User: How can a small helical binder grip a surface where exposed aromatic and aliphatic side chains lie among amides and charges? It has to cover the greasy groups without stranding their polar neighbours. The target is a Cache domain-containing protein from Candidatus Venteria ishoeyi.

Target sequence: MRHSIPMKLAWGVLLFLCTNSAWANETPKAMRVFTERYLQETAKHETFVLAVQTQNTLQTSLTSIKQQDTTWRNTPGIDSFMWDLMRNDCALILFNLQQIYPFISEAFVMDQQGALVCLTYKTTDYWQGDEAKFTESYRNGQGAIYYSDAKYDLSTDEIMIQISVPVMSETDAIGVIMFGISLDRWERR

Starting minibinder, 64 residues: SVDAIAERIERRLSPRGRRAFKQLFRMFREFIRTKAGRGEASEEVTEEEFEDFLEYFQRFLESQ

Computed backbone of the complex, before any changes:
């Protein structure tokens, strides 16, 4: 009679799973310092503030935003609406940041409702307003820095942390910028 | 061809500029391919479309 799995192998698998779980709970200290010194300051750039204010001024209904989200989710490839958000002045700043900091694998800006203002690459959703990367940073206009747990991203085959920074106008958050940080590239910076 | 012209432009760019050019041009090609799927363009980037991309890329360079 043979055992299907040796006890030593089963213990090793258990330790591996526990270790991965513990890693998912902490943001590296250097990454928090980088965020506070550079990303938070970057979010004050006039181009982001203007782009977000302009979109907020449109007062697009949530119903229209959700209709656009449905269209976005069902559109294969990059249509004209998506391309316009990838080529505006706001998006150009994000692309420049990716060249300066190659560990930023994606980034996008959201208005006060969580609708995209600009982005570096197509997201699954146009509307982000019910997700932690928006709500925990916007905080109904209070503004806060949000750090996600580390998460494996199947599409990029990378472990990623999402960092959200509020776009501030005076004392109010008017929108949010999300930065996707590749942990592997961060460690090799 | 457009590809040959793109390669010549890339050789004149800094390493950072070359990475940006490749990333942005790949996205532009996907945009053109999406239009082709709707019958609004060919799958190949035309010289006219490439000129539009270069105007966009020039804006990127000037925004730095």
């Amino acid at each position: 009679m043979r055992h299907s799995i040796p006890m030593k192998l089963a213990w090793g698998v258990l330790l591996f799973l526990c270790t991965n779980s513990a890693w998912a709970n902490e943001t590296p200290k250097a990454m928090r310092v980088f965020t506070e010194r550079y990303l938070q300051e970057t979010a004050k750039h006039e181009t982001f503030v203007l782009a977000v204010q302009t979109q907020n001024t449109l007062q697009t209904s949530l119903t229209s935003i959700k209709q656009q989200d449905t269209t976005w989710r069902n559109t294969p490839g990059i249509d004209s609406f998506m391309w316009d958000l990838m080529r505006n002045d706001c998006a150009l700043i994000l692309f420049n940041l990716q060249q300066i900091y190659p560990f930023i694998s994606e980034a996008f800006v959201m208005d006060q409702q969580g609708a995209l203002v600009c982005l570096t690459y197509k997201t699954t959703d146009y509307w982000q307003g019910d997700e932690a990367k928006f709500t925990e940073s916007y905080r109904n206009g209070q503004g806060a820095i949000y750090y996600s747990d580390a998460k494996y991203d199947l599409s990029t085959d990378e472990i990623m942390i999402q960092i959200s920074v509020p776009v501030m106008s005076e004392t109010d958050a008017i929108g949010v910028i999300m930065f996707g940080i590749s942990l592997d590239r961060w460690e090799r910076r | 061809s457009v590809d040959a012209i793109a390669e010549r432009i890339e050789r004149r760019l800094s390493p950072r500029g070359r990475r940006a050019f490749k990333q942005l041009f790949r996205m532009f090609r996907e945009f053109i391919r999406t239009k082709a799927g709707r019958g609004e363009a060919s799958e190949e980037v035309t010289e006219e479309e490439f000129e539009d991309f270069l105007e966009y890329f020039q804006r990127f360079l000037e925004s730095q």

Expert: Every structure and binding effect here is computed rather than measured. The binder lays its second and third helices across the target's I78, W83, L92 and F95, with the target's R87, D89 and Q99 alongside. Each mutant is built from, and compared with, the best design so far, called the working design.

User: What does A20S do in the second helix?

Expert: It is predicted to impair binding. The binder's A20 rests against target Q99, whereas serine only grazes it, and binder R19 loses its hydrogen bond to the Q99 backbone. A small nonpolar group may suit this close approach better than a hydroxyl.

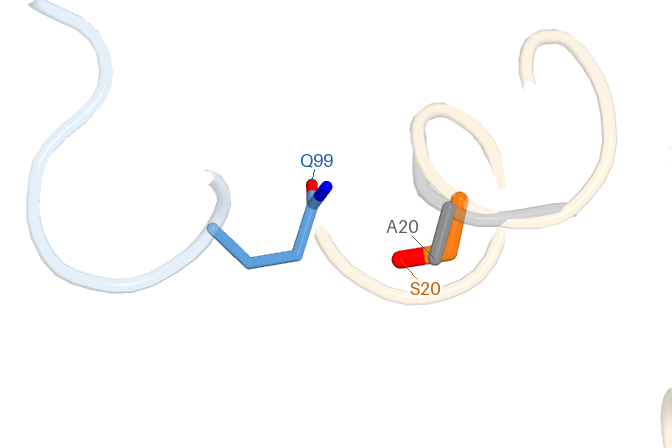
A20S beside target Q99, with the old side chain in gray, the new one in orange and target residues in blue. Dashes in these pictures mark polar contacts in a single prediction; some don't hold up in repeat predictions, and the text doesn't count them.

User: And G37D, further along that helix?

Expert: This replacement is predicted to improve binding, and it enters the working design. Neither glycine nor aspartate makes lasting contact with the target, so the contacts don't explain the gain.

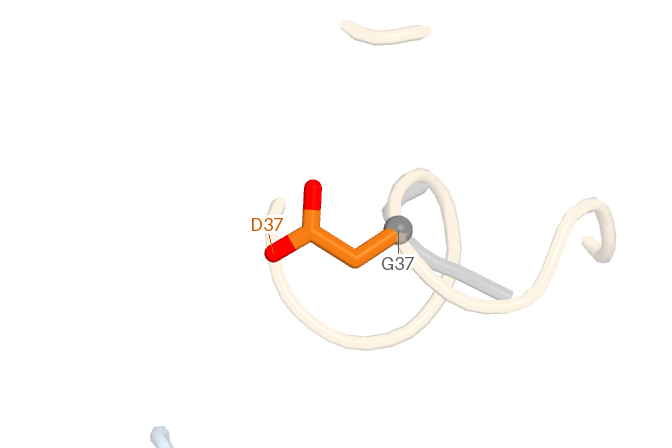
G37D, with no target residue near enough to be drawn.

User: What happens with F31P?

Expert: Predicted binding is severely impaired. The binder's F31 lies against target I78, D79, S80 and W83, and with proline the complex has no reliable arrangement. Proline removes the aromatic ring and can also distort a helix, so either effect could be responsible.

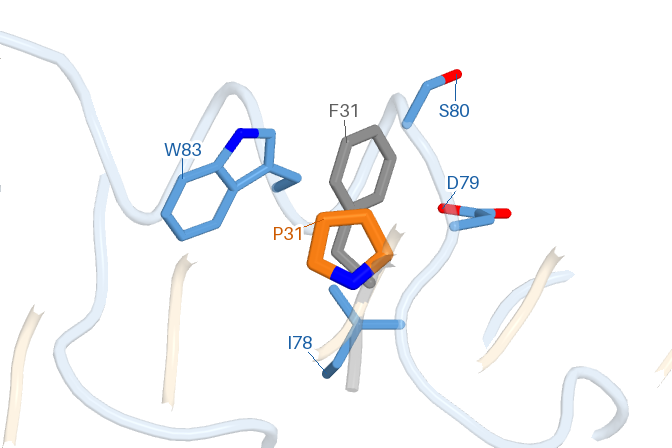
F31P with target I78, D79, S80 and W83.

User: How about R19Q together with Q64N?

Expert: The pair is predicted to impair binding greatly. At the binder's end, N64 gains a hydrogen bond to target N96, which Q64 only brushed. However, Q19 lacks arginine's bond to the target Q99 backbone, and binder Q23 also loses its bond to Q99. Those losses may outweigh the gain, though neither replacement is tested alone.

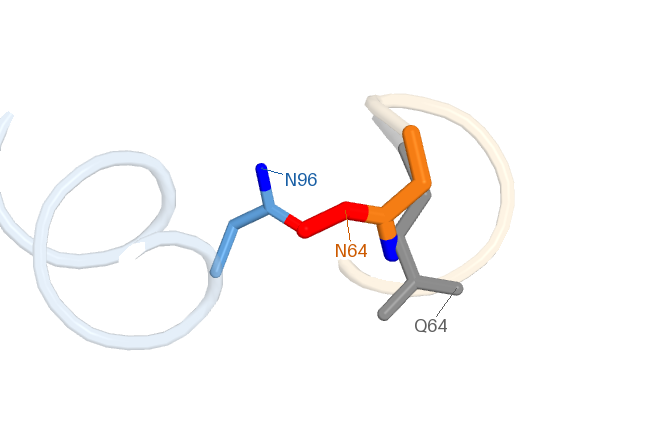
Q64N beside target N96.

User: What does E30F do?

Expert: It sharply impairs predicted binding. The binder's E30 sits against I78 in a target loop, and the phenylalanine mutant cannot be placed with confidence. The ring may be too bulky there, but there are no dependable new contacts to confirm that.

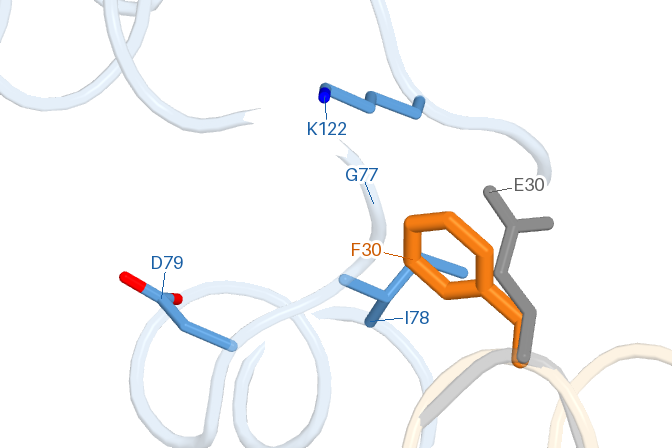
E30F laid onto the earlier design's pose, with target G77, I78, D79 and K122.

User: And R19V with L24I?

Expert: Together they are predicted to impair binding badly. Binder I24 still meets target F95, as leucine did, but V19 loses hold of the target, and binder Q23 again loses its bond to Q99. New hydrogen bonds, from binder Q23 to the target T120 backbone and from binder S63 to target N96, don't compensate. Both mutants lacking R19 suggest that bonding to Q99 matters, although each carries a second replacement.

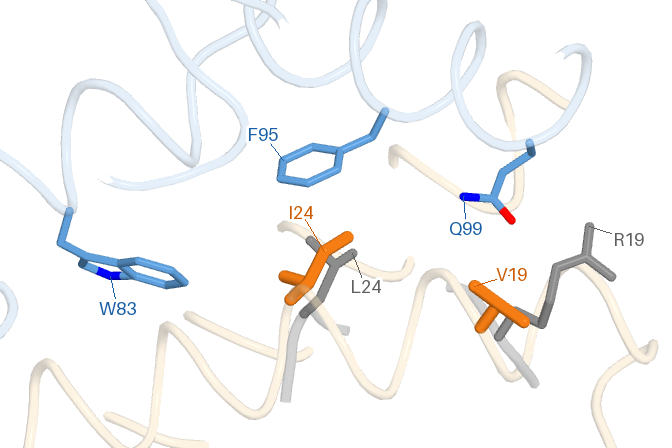
L24I and R19V with target W83, F95 and Q99.

User: What about reversing a charge with R16E?

Expert: The reversal is predicted to impair binding. Binder R16 lies along target Q99 and I100, while the shorter glutamate hardly reaches Q99. Binder Q23 loses its Q99 bond, and binder M27 shifts from target W83 and M86 to I78. Despite some added packing by binder T34 and F60, the helix may be seated less well.

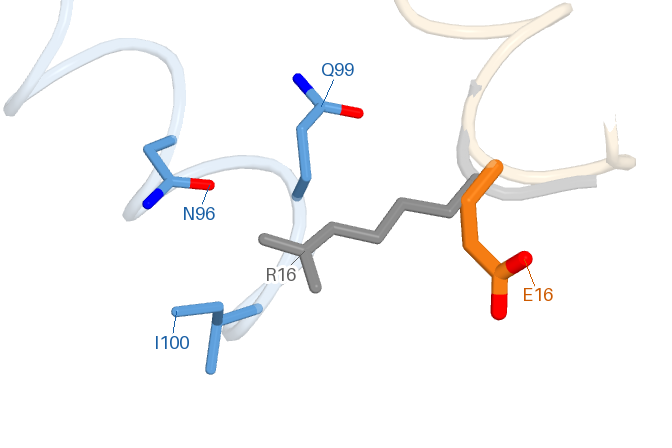
R16E with target N96, Q99 and I100.

User: In the third helix, what does R59S do?

Expert: Binding is predicted to be greatly impaired. The binder's R59 forms a salt bridge with target D89, donates a hydrogen bond to the R87 backbone and leans on L92. Serine keeps none of this, probably because it lacks both the reach and the charge.

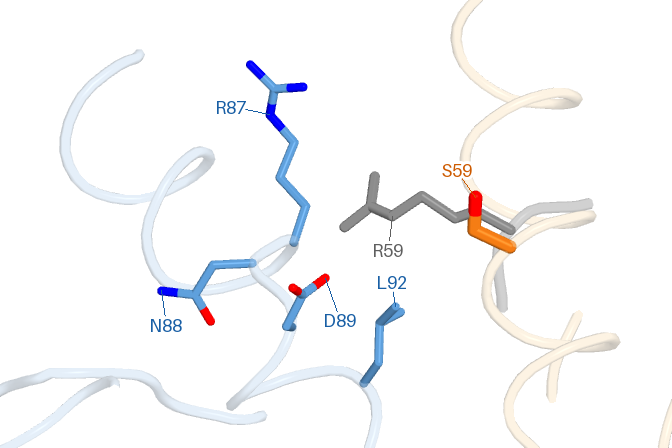
R59S with target R87, N88, D89 and L92.

User: How do Y56F and S63R fare together?

Expert: They are predicted to improve binding, and both join G37D in the working design. Binder F56 gives up tyrosine's hydrogen bond to the target M86 backbone but stays against W83, R87 and L92. Where binder S63 only skimmed target L92, R63 lies against it and forms a salt bridge with D89. That added reach and charge is a plausible cause, but the two replacements' effects can't be separated.

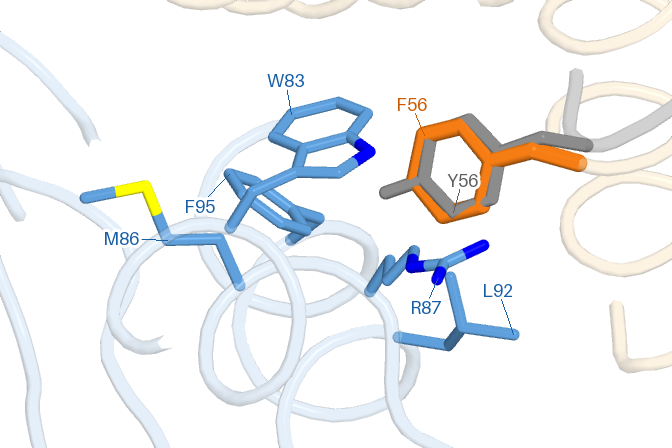
Y56F with target W83, M86, R87, L92 and F95.

User: What about T46V?

Expert: Predicted binding improves, so the working design takes on V46. Neither residue has a persistent target contact. Elsewhere, binder A20 gains target F95, M27 trades F95 for I78 and Y121, R16 leaves Q99, and F56 leaves W83. The binder may settle differently, but these mixed changes offer no clear explanation.

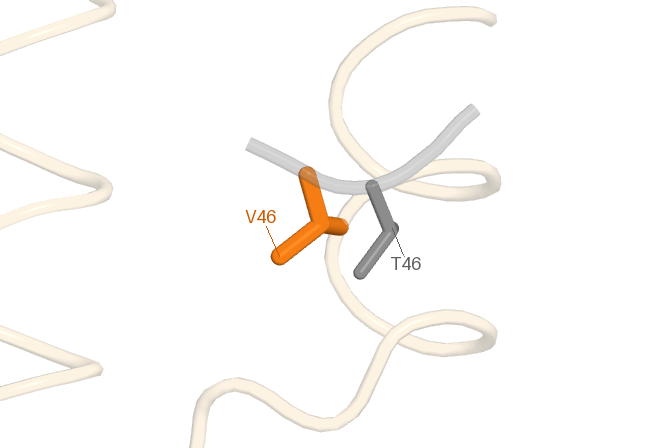
T46V, with the old binder laid onto the new pose and no target residue close enough to draw.

User: And E30V combined with R59F?

Expert: This mutant is predicted to impair binding severely. Binder V30 keeps glutamate's contacts with target G77 and I78, but F59 loses the D89 salt bridge and scarcely meets L92. The working design's salt bridges from binder E49 and D52 to target R87 also vanish. Given R59S, losing arginine is a likely cause, though valine may contribute.

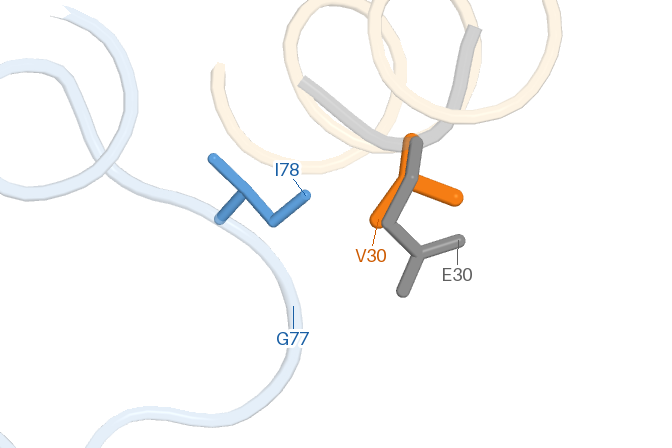
E30V with target G77 and I78.

User: What does F60I do?

Expert: It impairs binding in the prediction. The binder's F60 spans target F95, N96 and Q99, while isoleucine touches L92 and F95, and binder D52 loses its salt bridge to target R87. The broad ring seems to cover this stretch of helix better than a branched side chain.

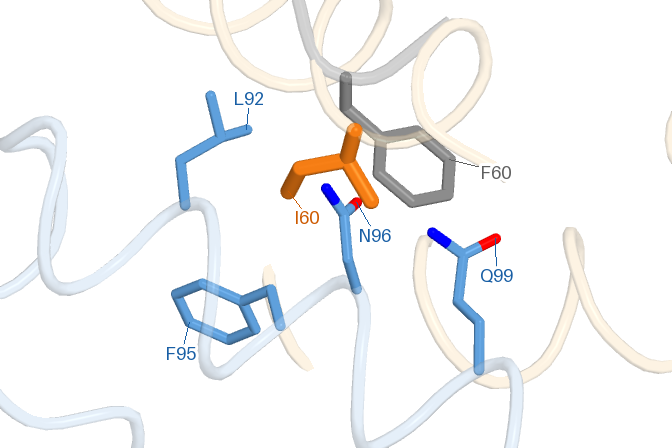
F60I with target L92, F95, N96 and Q99.

User: How does E30W turn out?

Expert: Tryptophan is predicted to impair binding greatly. Binder E30 fits against target G77 and I78, whereas the mutant has no trustworthy placement. As with E30F, a large ring may crowd the loop, or the lost charge may matter, which would also fit the mutant containing E30V.

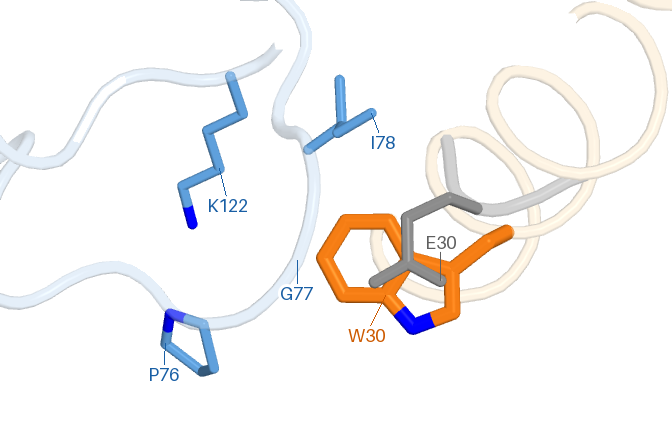
E30W laid onto the earlier design's pose, with target P76, G77, I78 and K122.

User: And M27I?

Expert: Predicted binding is essentially unchanged, and the working design keeps methionine. Binder M27 touches target I78 and Y121, while isoleucine touches W83, F95 and Y121, and binder E49 loses its salt bridge to target R87. One set of hydrophobic contacts apparently substitutes for another.

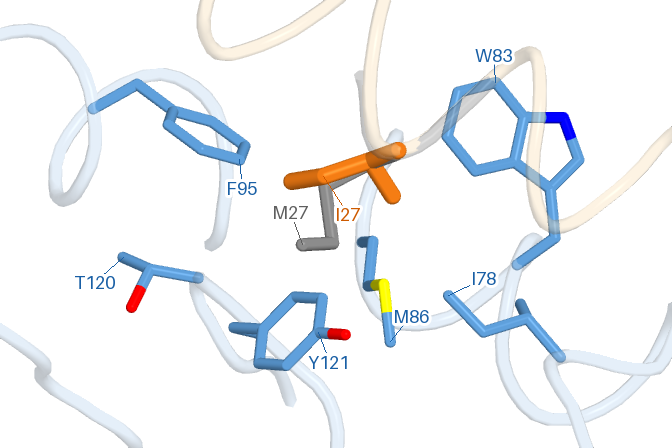
M27I with target I78, W83, M86, F95, T120 and Y121.

User: What happens with F31T?

Expert: It is predicted to impair binding heavily. Of the target residues under binder F31, threonine keeps W83 and loses I78, D79 and S80. Neighbours loosen too, as binder M27, F28 and E30 lose target I78, W83 and G77, respectively. Together with F31P, this suggests that the large ring anchors this part of the helix.

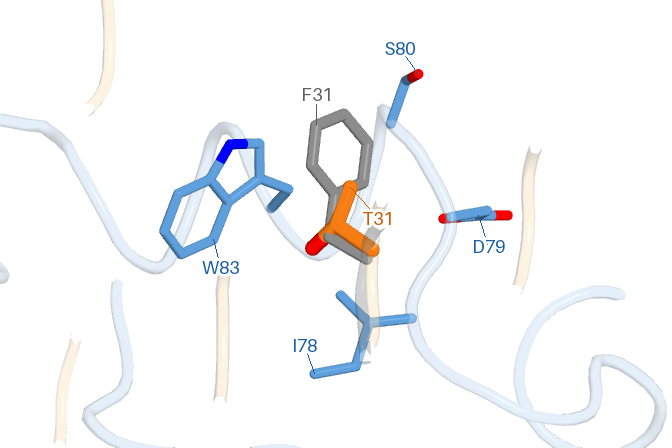
F31T with target I78, D79, S80 and W83.

User: Which design comes out best overall?

Expert: The one carrying G37D, T46V, Y56F and S63R. It is predicted to bind far better than the starting design, and its interface is modelled with confidence.

Final sequence: SVDAIAERIERRLSPRGRRAFKQLFRMFREFIRTKADRGEASEEVVEEEFEDFLEFFQRFLERQ

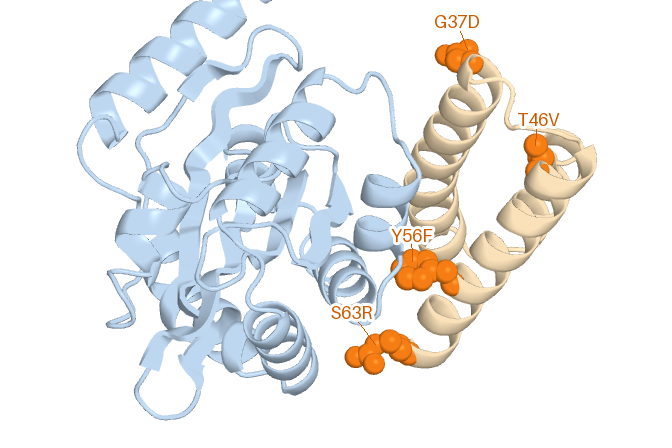
The whole final complex, with the target in pale blue, the binder in pale orange and side chains that differ from the start as orange spheres.

User: So what does this target want from a binder?

Expert: The predictions favor a hydrophobic centre, with aromatic rings at binder position 31, against target I78 and W83, and position 60, against target F95, N96 and Q99. Binder L24, F28, F53 and F56 add to that cover. Position 27 accepts methionine or isoleucine, and position 20 prefers alanine to serine.

Around the centre, they favor arginine at binder position 59 to pair with target D89, and hydrogen bonds from binder Q23 to target Q98 and Q99. Binder E49 and D52 offer acids to target R87. F56 and R63 are favored as a pair, although in the final model R63 retains only its contact with target L92. Binder D37 and V46 help without steady target contacts.

They argue against proline or threonine at binder position 31, aromatic bulk at 30, a smaller branched residue at 60, an acid at 16, and giving up R59 or, less certainly, R19.